The target is the archaeal 50S ribosomal protein L20.

Target sequence: MVTPSSKSYFRVVDKSHRKYSAALKRARSRQAAMNLYWRHKREHEALLRRHLREEMVDLNLIKKKFK

Starting minibinder sequence: GREETADAVEAVSRAPDGEAARRPWRVVARAQAPWARRLLRELGLDPSDEDIEESYDESFEALVRSGRFPHWKIDAALQSAVHRLYLKVLRRLS

Modelled complex:
Amino acid sequence: MVTPSSKSYFRVVDKSHRKYSAALKRARSRQAAMNLYWRHKREHEALLRRHLREEMVDLNLIKKKFK
Amino acid sequence: GREETADAVEAVSRAPDGEAARRPWRVVARAQAPWARRLLRELGLDPSDEDIEESYDESFEALVRSGRFPHWKIDAALQSAVHRLYLKVLRRLS
């Protein structure tokens, strides 16, 4: 079973959510909050893209090993 | 655009329940769907519109069951929808 990339991804995601939550508490305007939202969203899109690419590689390796 | 999507996320976060959250969620999901399709196509997968809609609906229902909609949970639900979509399409090919 492939879990190493998943463990790393979830840990990084959790850390990123905590960072975003803290930053949002400090935002003093709608524009600042909106900028934080989009920065956070772009960061998470990149993390997910990387995670799915790694997961696909791992699944292909597993299929090869058991064929 | 970007402002409409961000406002919809805020509306989800402020919604008192799932019924109130559904419409703004659909706005956010619709805005993200082209990116999700492109990502899956880069991986050699071709999700249908129905696959995409189902995956986002499933993730929304899970978010509603969790009972609260802080911004990080909304973002996590959007990411989960893409992961659900990935697995749904991948399983069909296996």

All structures and binding effects described here are computed predictions, not laboratory measurements.

Q: What does W35H do in the binder's second helix?

A: W35H is predicted to bind more weakly than the starting design, which remains the baseline. The tryptophan lies against the target's E45 and L48, whereas the histidine mutant cannot be placed reliably on the target. A smaller, more polar ring probably covers that patch less well.

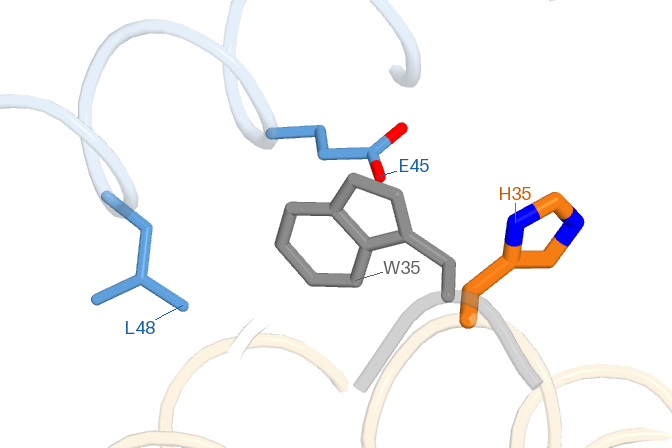
W35H beside the target's E45 and L48, with the old side chain in gray, the new one in orange and target residues in blue. The close-ups each come from a single predicted structure, whose polar contacts are dashed; a bond that most other predictions lack is treated as absent in the text.

Q: How does A8L, in the binder's first helix, fare?

A: Predicted affinity decreases with A8L, so the alanine stays. A8 has no lasting contact with the target, and the mutant's binding geometry is uncertain, so the contacts do not explain the loss.

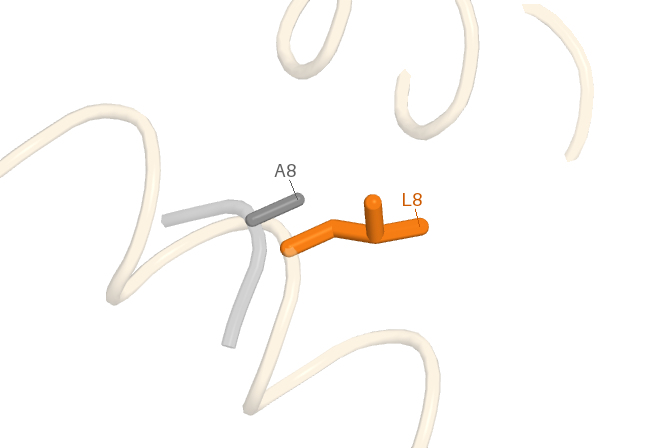
A8L on the binder, with no target residue near enough to be drawn.

Q: What happens with L39Y in helix 2?

A: L39Y is predicted to impair binding severely and is dropped. The leucine rests against the target's R49 and L52, and with tyrosine there is no trustworthy model of the complex. The longer, rigid aromatic side chain may be too bulky for this space.

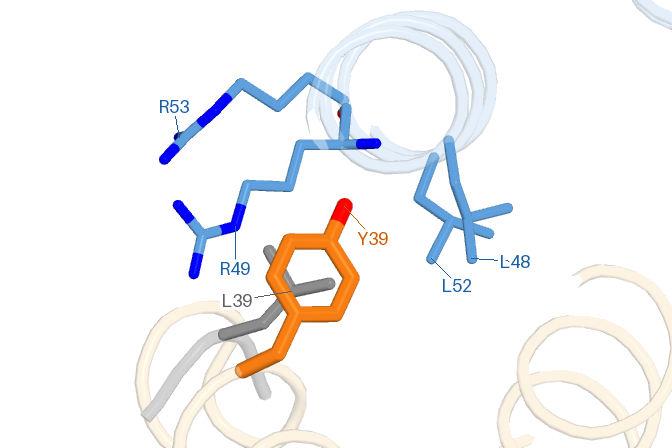
L39Y with the target's L48, R49, L52 and R53.

Q: Back at binder position 35, what is the effect of W35R?

A: Predicted affinity is lower for W35R, and the baseline keeps its tryptophan. Where W35 leans on the target's E45 and L48, the arginine's contacts are unknown because no clear binding mode emerges. Arginine could in principle pair with E45, but this result and W35H together suggest that the site prefers a broad, mostly nonpolar ring.

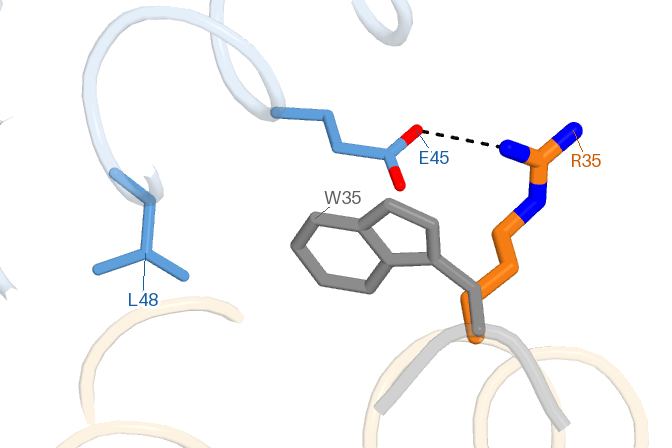
W35R next to the target's E45 and L48.

Q: Does Q32A, also in helix 2, make a difference?

A: Q32A leaves predicted affinity about the same and is not carried forward. The glutamine only grazes the target's K41, and alanine makes no consistent contact. Elsewhere, the binder's L90 picks up the target's L59, with no evident net benefit. Q32 seems to contribute little.

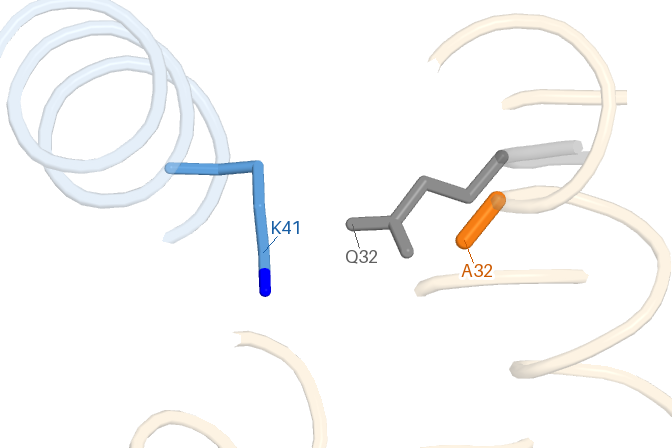
Q32A near the target's K41.

Q: What about E42Y, farther along the same helix?

A: E42Y is predicted to diminish binding, so the glutamate stays. E42 forms salt bridges with the target's R49 and R53, while the tyrosine mutant has no well-defined position on the target. The likely cost is the loss of a negative charge facing these positively charged arginines.

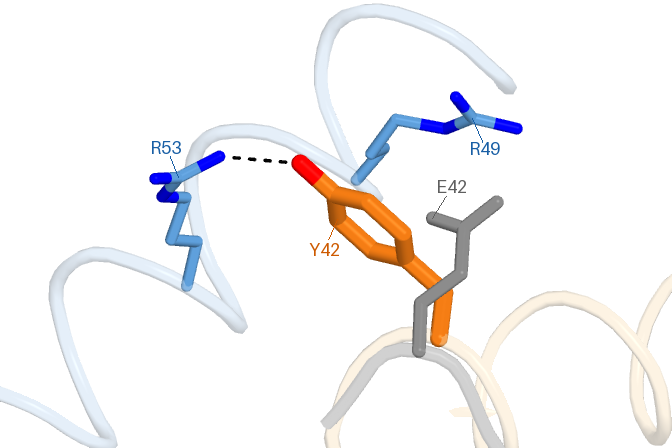
E42Y with the target's R49 and R53.

Q: How does the binder respond to R2L at the start of helix 1?

A: The R2L mutant is predicted to bind more weakly and is set aside. R2 lies against the target's W38 but also near the target's R42, which carries the same charge. Leucine would remove that repulsion, yet its complex cannot be modelled with confidence. Perhaps arginine's contact with the tryptophan ring is worth more than the repulsion costs.

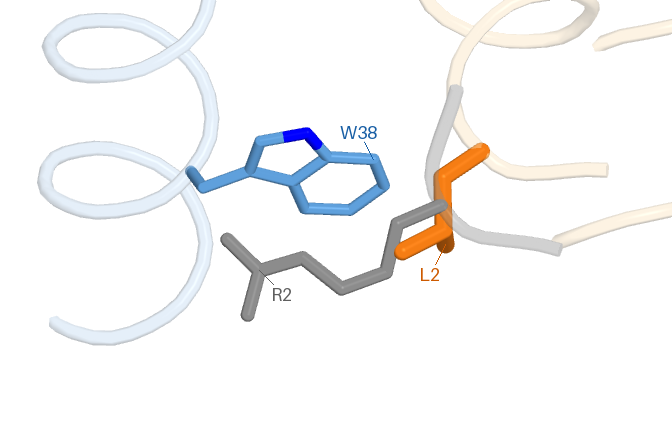
R2L beside the target's W38.

Q: What does E42L do in helix 2?

A: With E42L, predicted affinity decreases, and the starting design is still the baseline. Leucine cannot reproduce the glutamate's salt bridges to the target's R49 and R53, and how this mutant docks is unclear. Since an aromatic and an aliphatic replacement both fall short, charge appears to be what matters here.

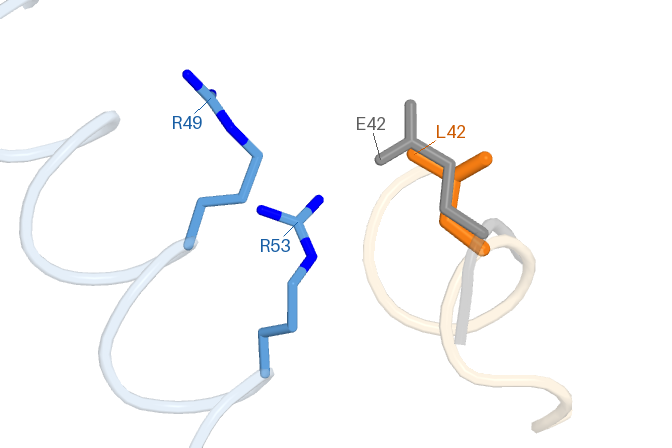
E42L alongside the target's R49 and R53.

Q: What comes of A6Y in helix 1?

A: A6Y is predicted to bind far more tightly and becomes the new baseline. Alanine touches the target's M34, Y37 and W38; tyrosine keeps M34 and Y37 and trades W38 for A33. Its large ring plausibly covers this mostly nonpolar surface much more fully than a methyl group can.

Over in helix 4, the binder's H71 gains a hydrogen bond to the target's Y20, and the binder's D75 gains a salt bridge with the target's K41. Part of the benefit may therefore come from how the whole binder settles.

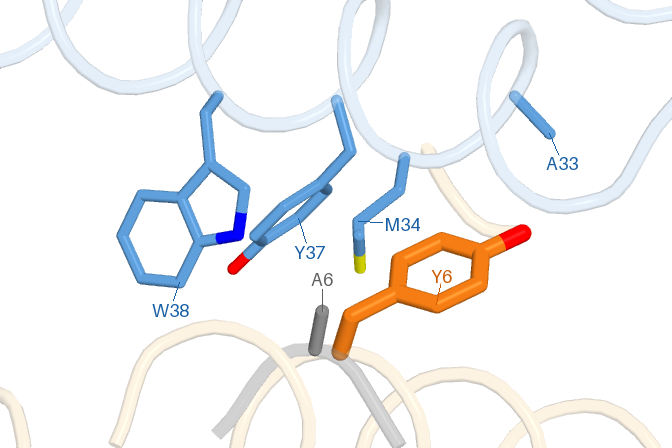
A6Y with the target's A33, M34, Y37 and W38.

Q: With Y6 in place, how does L39S fare?

A: Predicted affinity is essentially unchanged by L39S, so the leucine is retained. In this baseline L39 sits against the target's R49. Serine hardly reaches that arginine, but the binder's W35 now contacts it and may compensate. Position 39 seems to tolerate shrinking better than enlarging, although L39Y belongs to a different baseline.

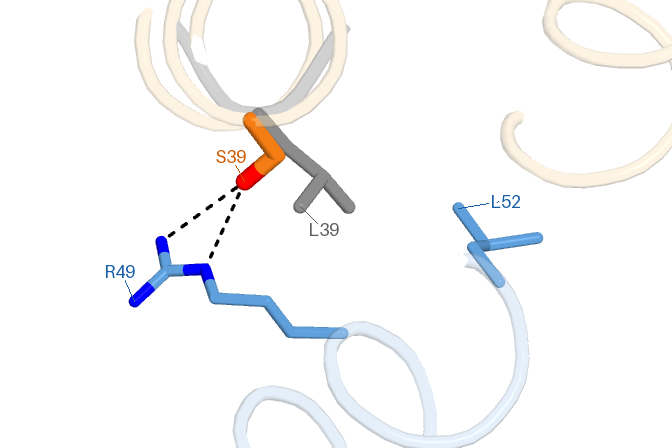
L39S near the target's R49 and L52.

Q: What is the effect of Q79M in helix 4?

A: Q79M is predicted to improve binding, making A6Y/Q79M the baseline. Glutamine contacts the target's H44 and L48, and methionine keeps these while adding E45. A flexible, nonpolar side chain is probably a better match for the leucine, the histidine ring and the carbon stem of the glutamate. The gain comes even though the binder's D75 loses its salt bridge to the target's K41, and the binder's Y86 loses touch with the target's E55.

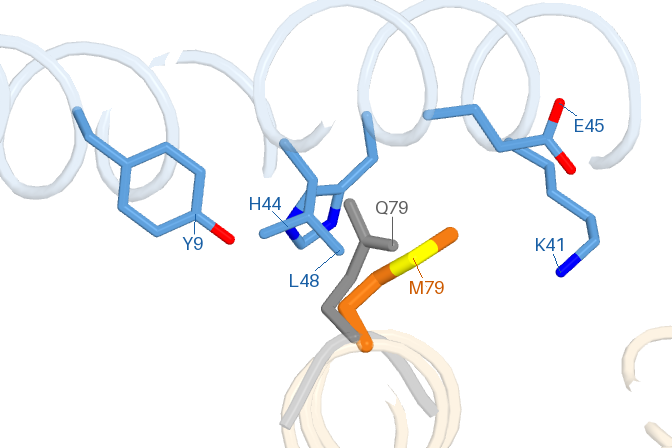
Q79M among the target's Y9, K41, H44, E45 and L48.

Q: Does V9M in helix 1 change anything?

A: V9M is predicted to bind about as tightly as the baseline and is not kept. Valine and methionine both rest on the target's Y37. The longer side chain finds no new partner, which suggests that valine is already large enough.

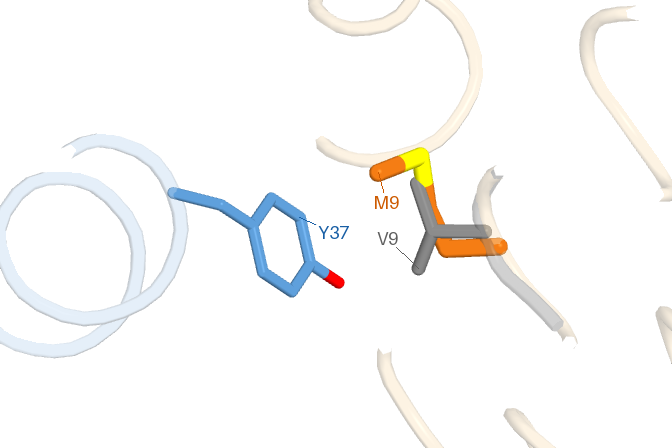
V9M beside the target's Y37.

Q: What happens with D75Q in helix 4?

A: Predicted affinity holds steady with D75Q, and the baseline stays as it is. Aspartate hydrogen-bonds to the target's H17, H40 and H44 and nestles against H40 and H44. Glutamine gives up those hydrogen bonds and instead lies against H17, H40 and K41, while the binder's A76 also comes to rest on the target's H17. Neither the negative charge nor those bonds appear to be essential.

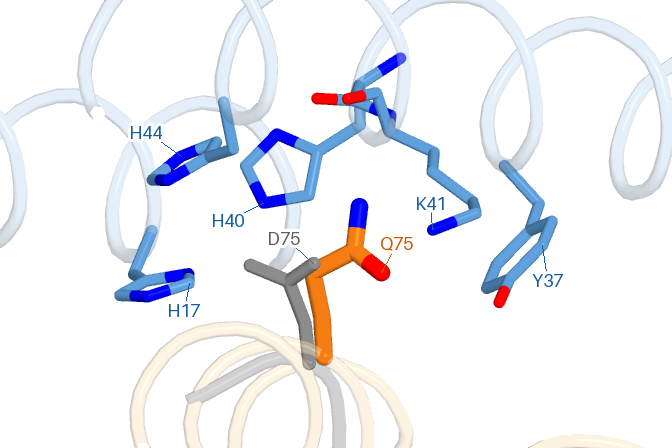
D75Q with the target's H17, Y37, H40, K41 and H44.

Q: How about A76S, one binder residue along?

A: A76S has no appreciable effect on predicted binding, so the alanine remains. Either side chain merely brushes the target's H17, and the added hydroxyl finds no hydrogen-bond partner on the target.

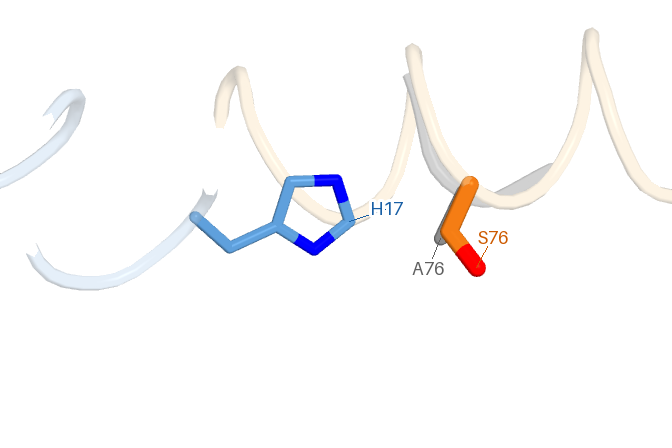
A76S near the target's H17.

Q: Returning to binder position 75, what does D75I do?

A: Predicted affinity increases with D75I, which joins A6Y and Q79M in the baseline. In place of aspartate's hydrogen bonds to the target's H17, H40 and H44, isoleucine fits against those histidines as well as Y37 and K41. Nearby, the target's Y20 gains a contact with the binder's W72 and loses its hydrogen bond to the binder's H71.

Glutamine also removes the charge but brings no gain, so neutrality alone is an unlikely explanation. More probably, a branched hydrocarbon suits a site lined with rings and the carbon chain of a lysine.

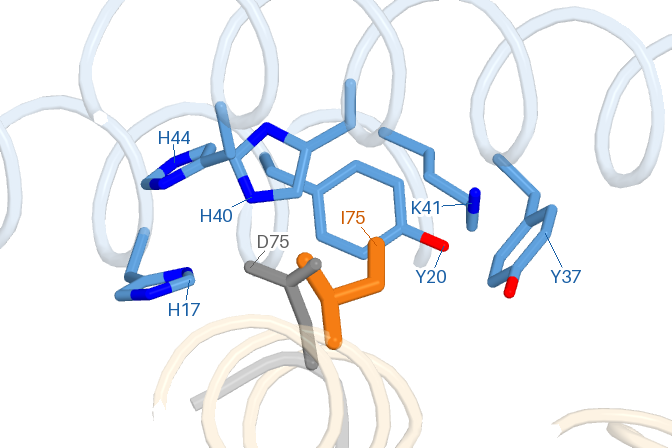
D75I among the target's H17, Y20, Y37, H40, K41 and H44.

Q: What is the result of W72T in helix 4?

A: Predicted affinity for W72T is about level with the baseline, and the substitution is not adopted. Tryptophan touches the target's H17 and Y20, while threonine keeps only H17. Meanwhile, the binder's H71 regains its hydrogen bond to Y20, and the target's K41 gains a hydrogen bond with the binder's Q32 and a contact with the binder's M79. These adjustments may offset the missing ring.

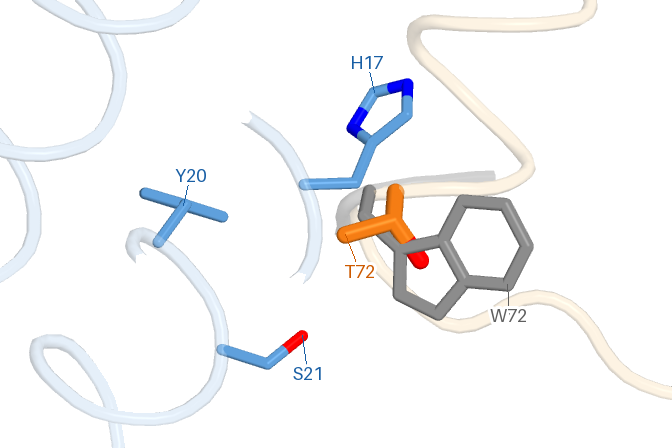
W72T with the target's H17, Y20 and S21.

The best design overall is A6Y/D75I/Q79M. Its interface is modelled with confidence, and its predicted affinity is far higher than that of the starting design.

Final sequence: GREETYDAVEAVSRAPDGEAARRPWRVVARAQAPWARRLLRELGLDPSDEDIEESYDESFEALVRSGRFPHWKIIAALMSAVHRLYLKVLRRLS

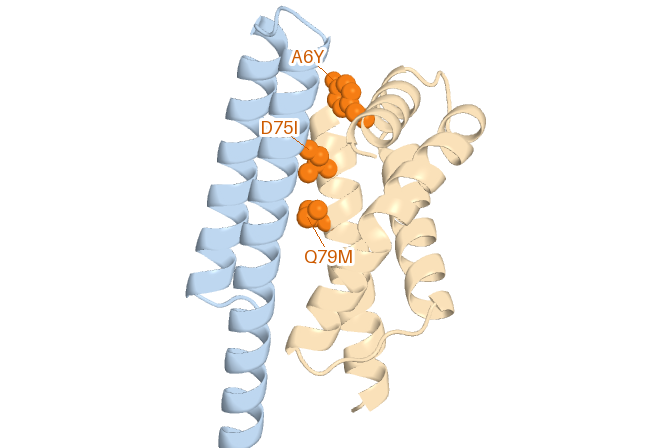
The whole final complex, with the target in pale blue, the binder in pale orange and the side chains of A6Y/D75I/Q79M as orange spheres.

So what does this target want from a binder? The predictions favor generous nonpolar coverage of its helical surface. The largest gain comes from tyrosine at binder position 6, against the target's A33, M34 and Y37. In helix 4, they favor isoleucine at 75, among the target's H17, Y37, H40, K41 and H44, and methionine at 79, against H44, E45 and L48. The binder's L43, L45, V82, H83, Y86 and L90 extend the interface over the target's L48, L52 and M56, although no mutant tests them.

The predictions also favor keeping the binder's tryptophan at 35 beside the target's E45, a negative charge at 42 facing the target's R49 and R53, and arginine at 2 against the target's W38. Binder positions 9, 32, 72 and 76 look more forgiving, at least for the substitutions tried, and 39 accepts serine. The changes to avoid are extra bulk at 8 or 39, an uncharged residue at 42, leucine at 2, and histidine or arginine in place of W35.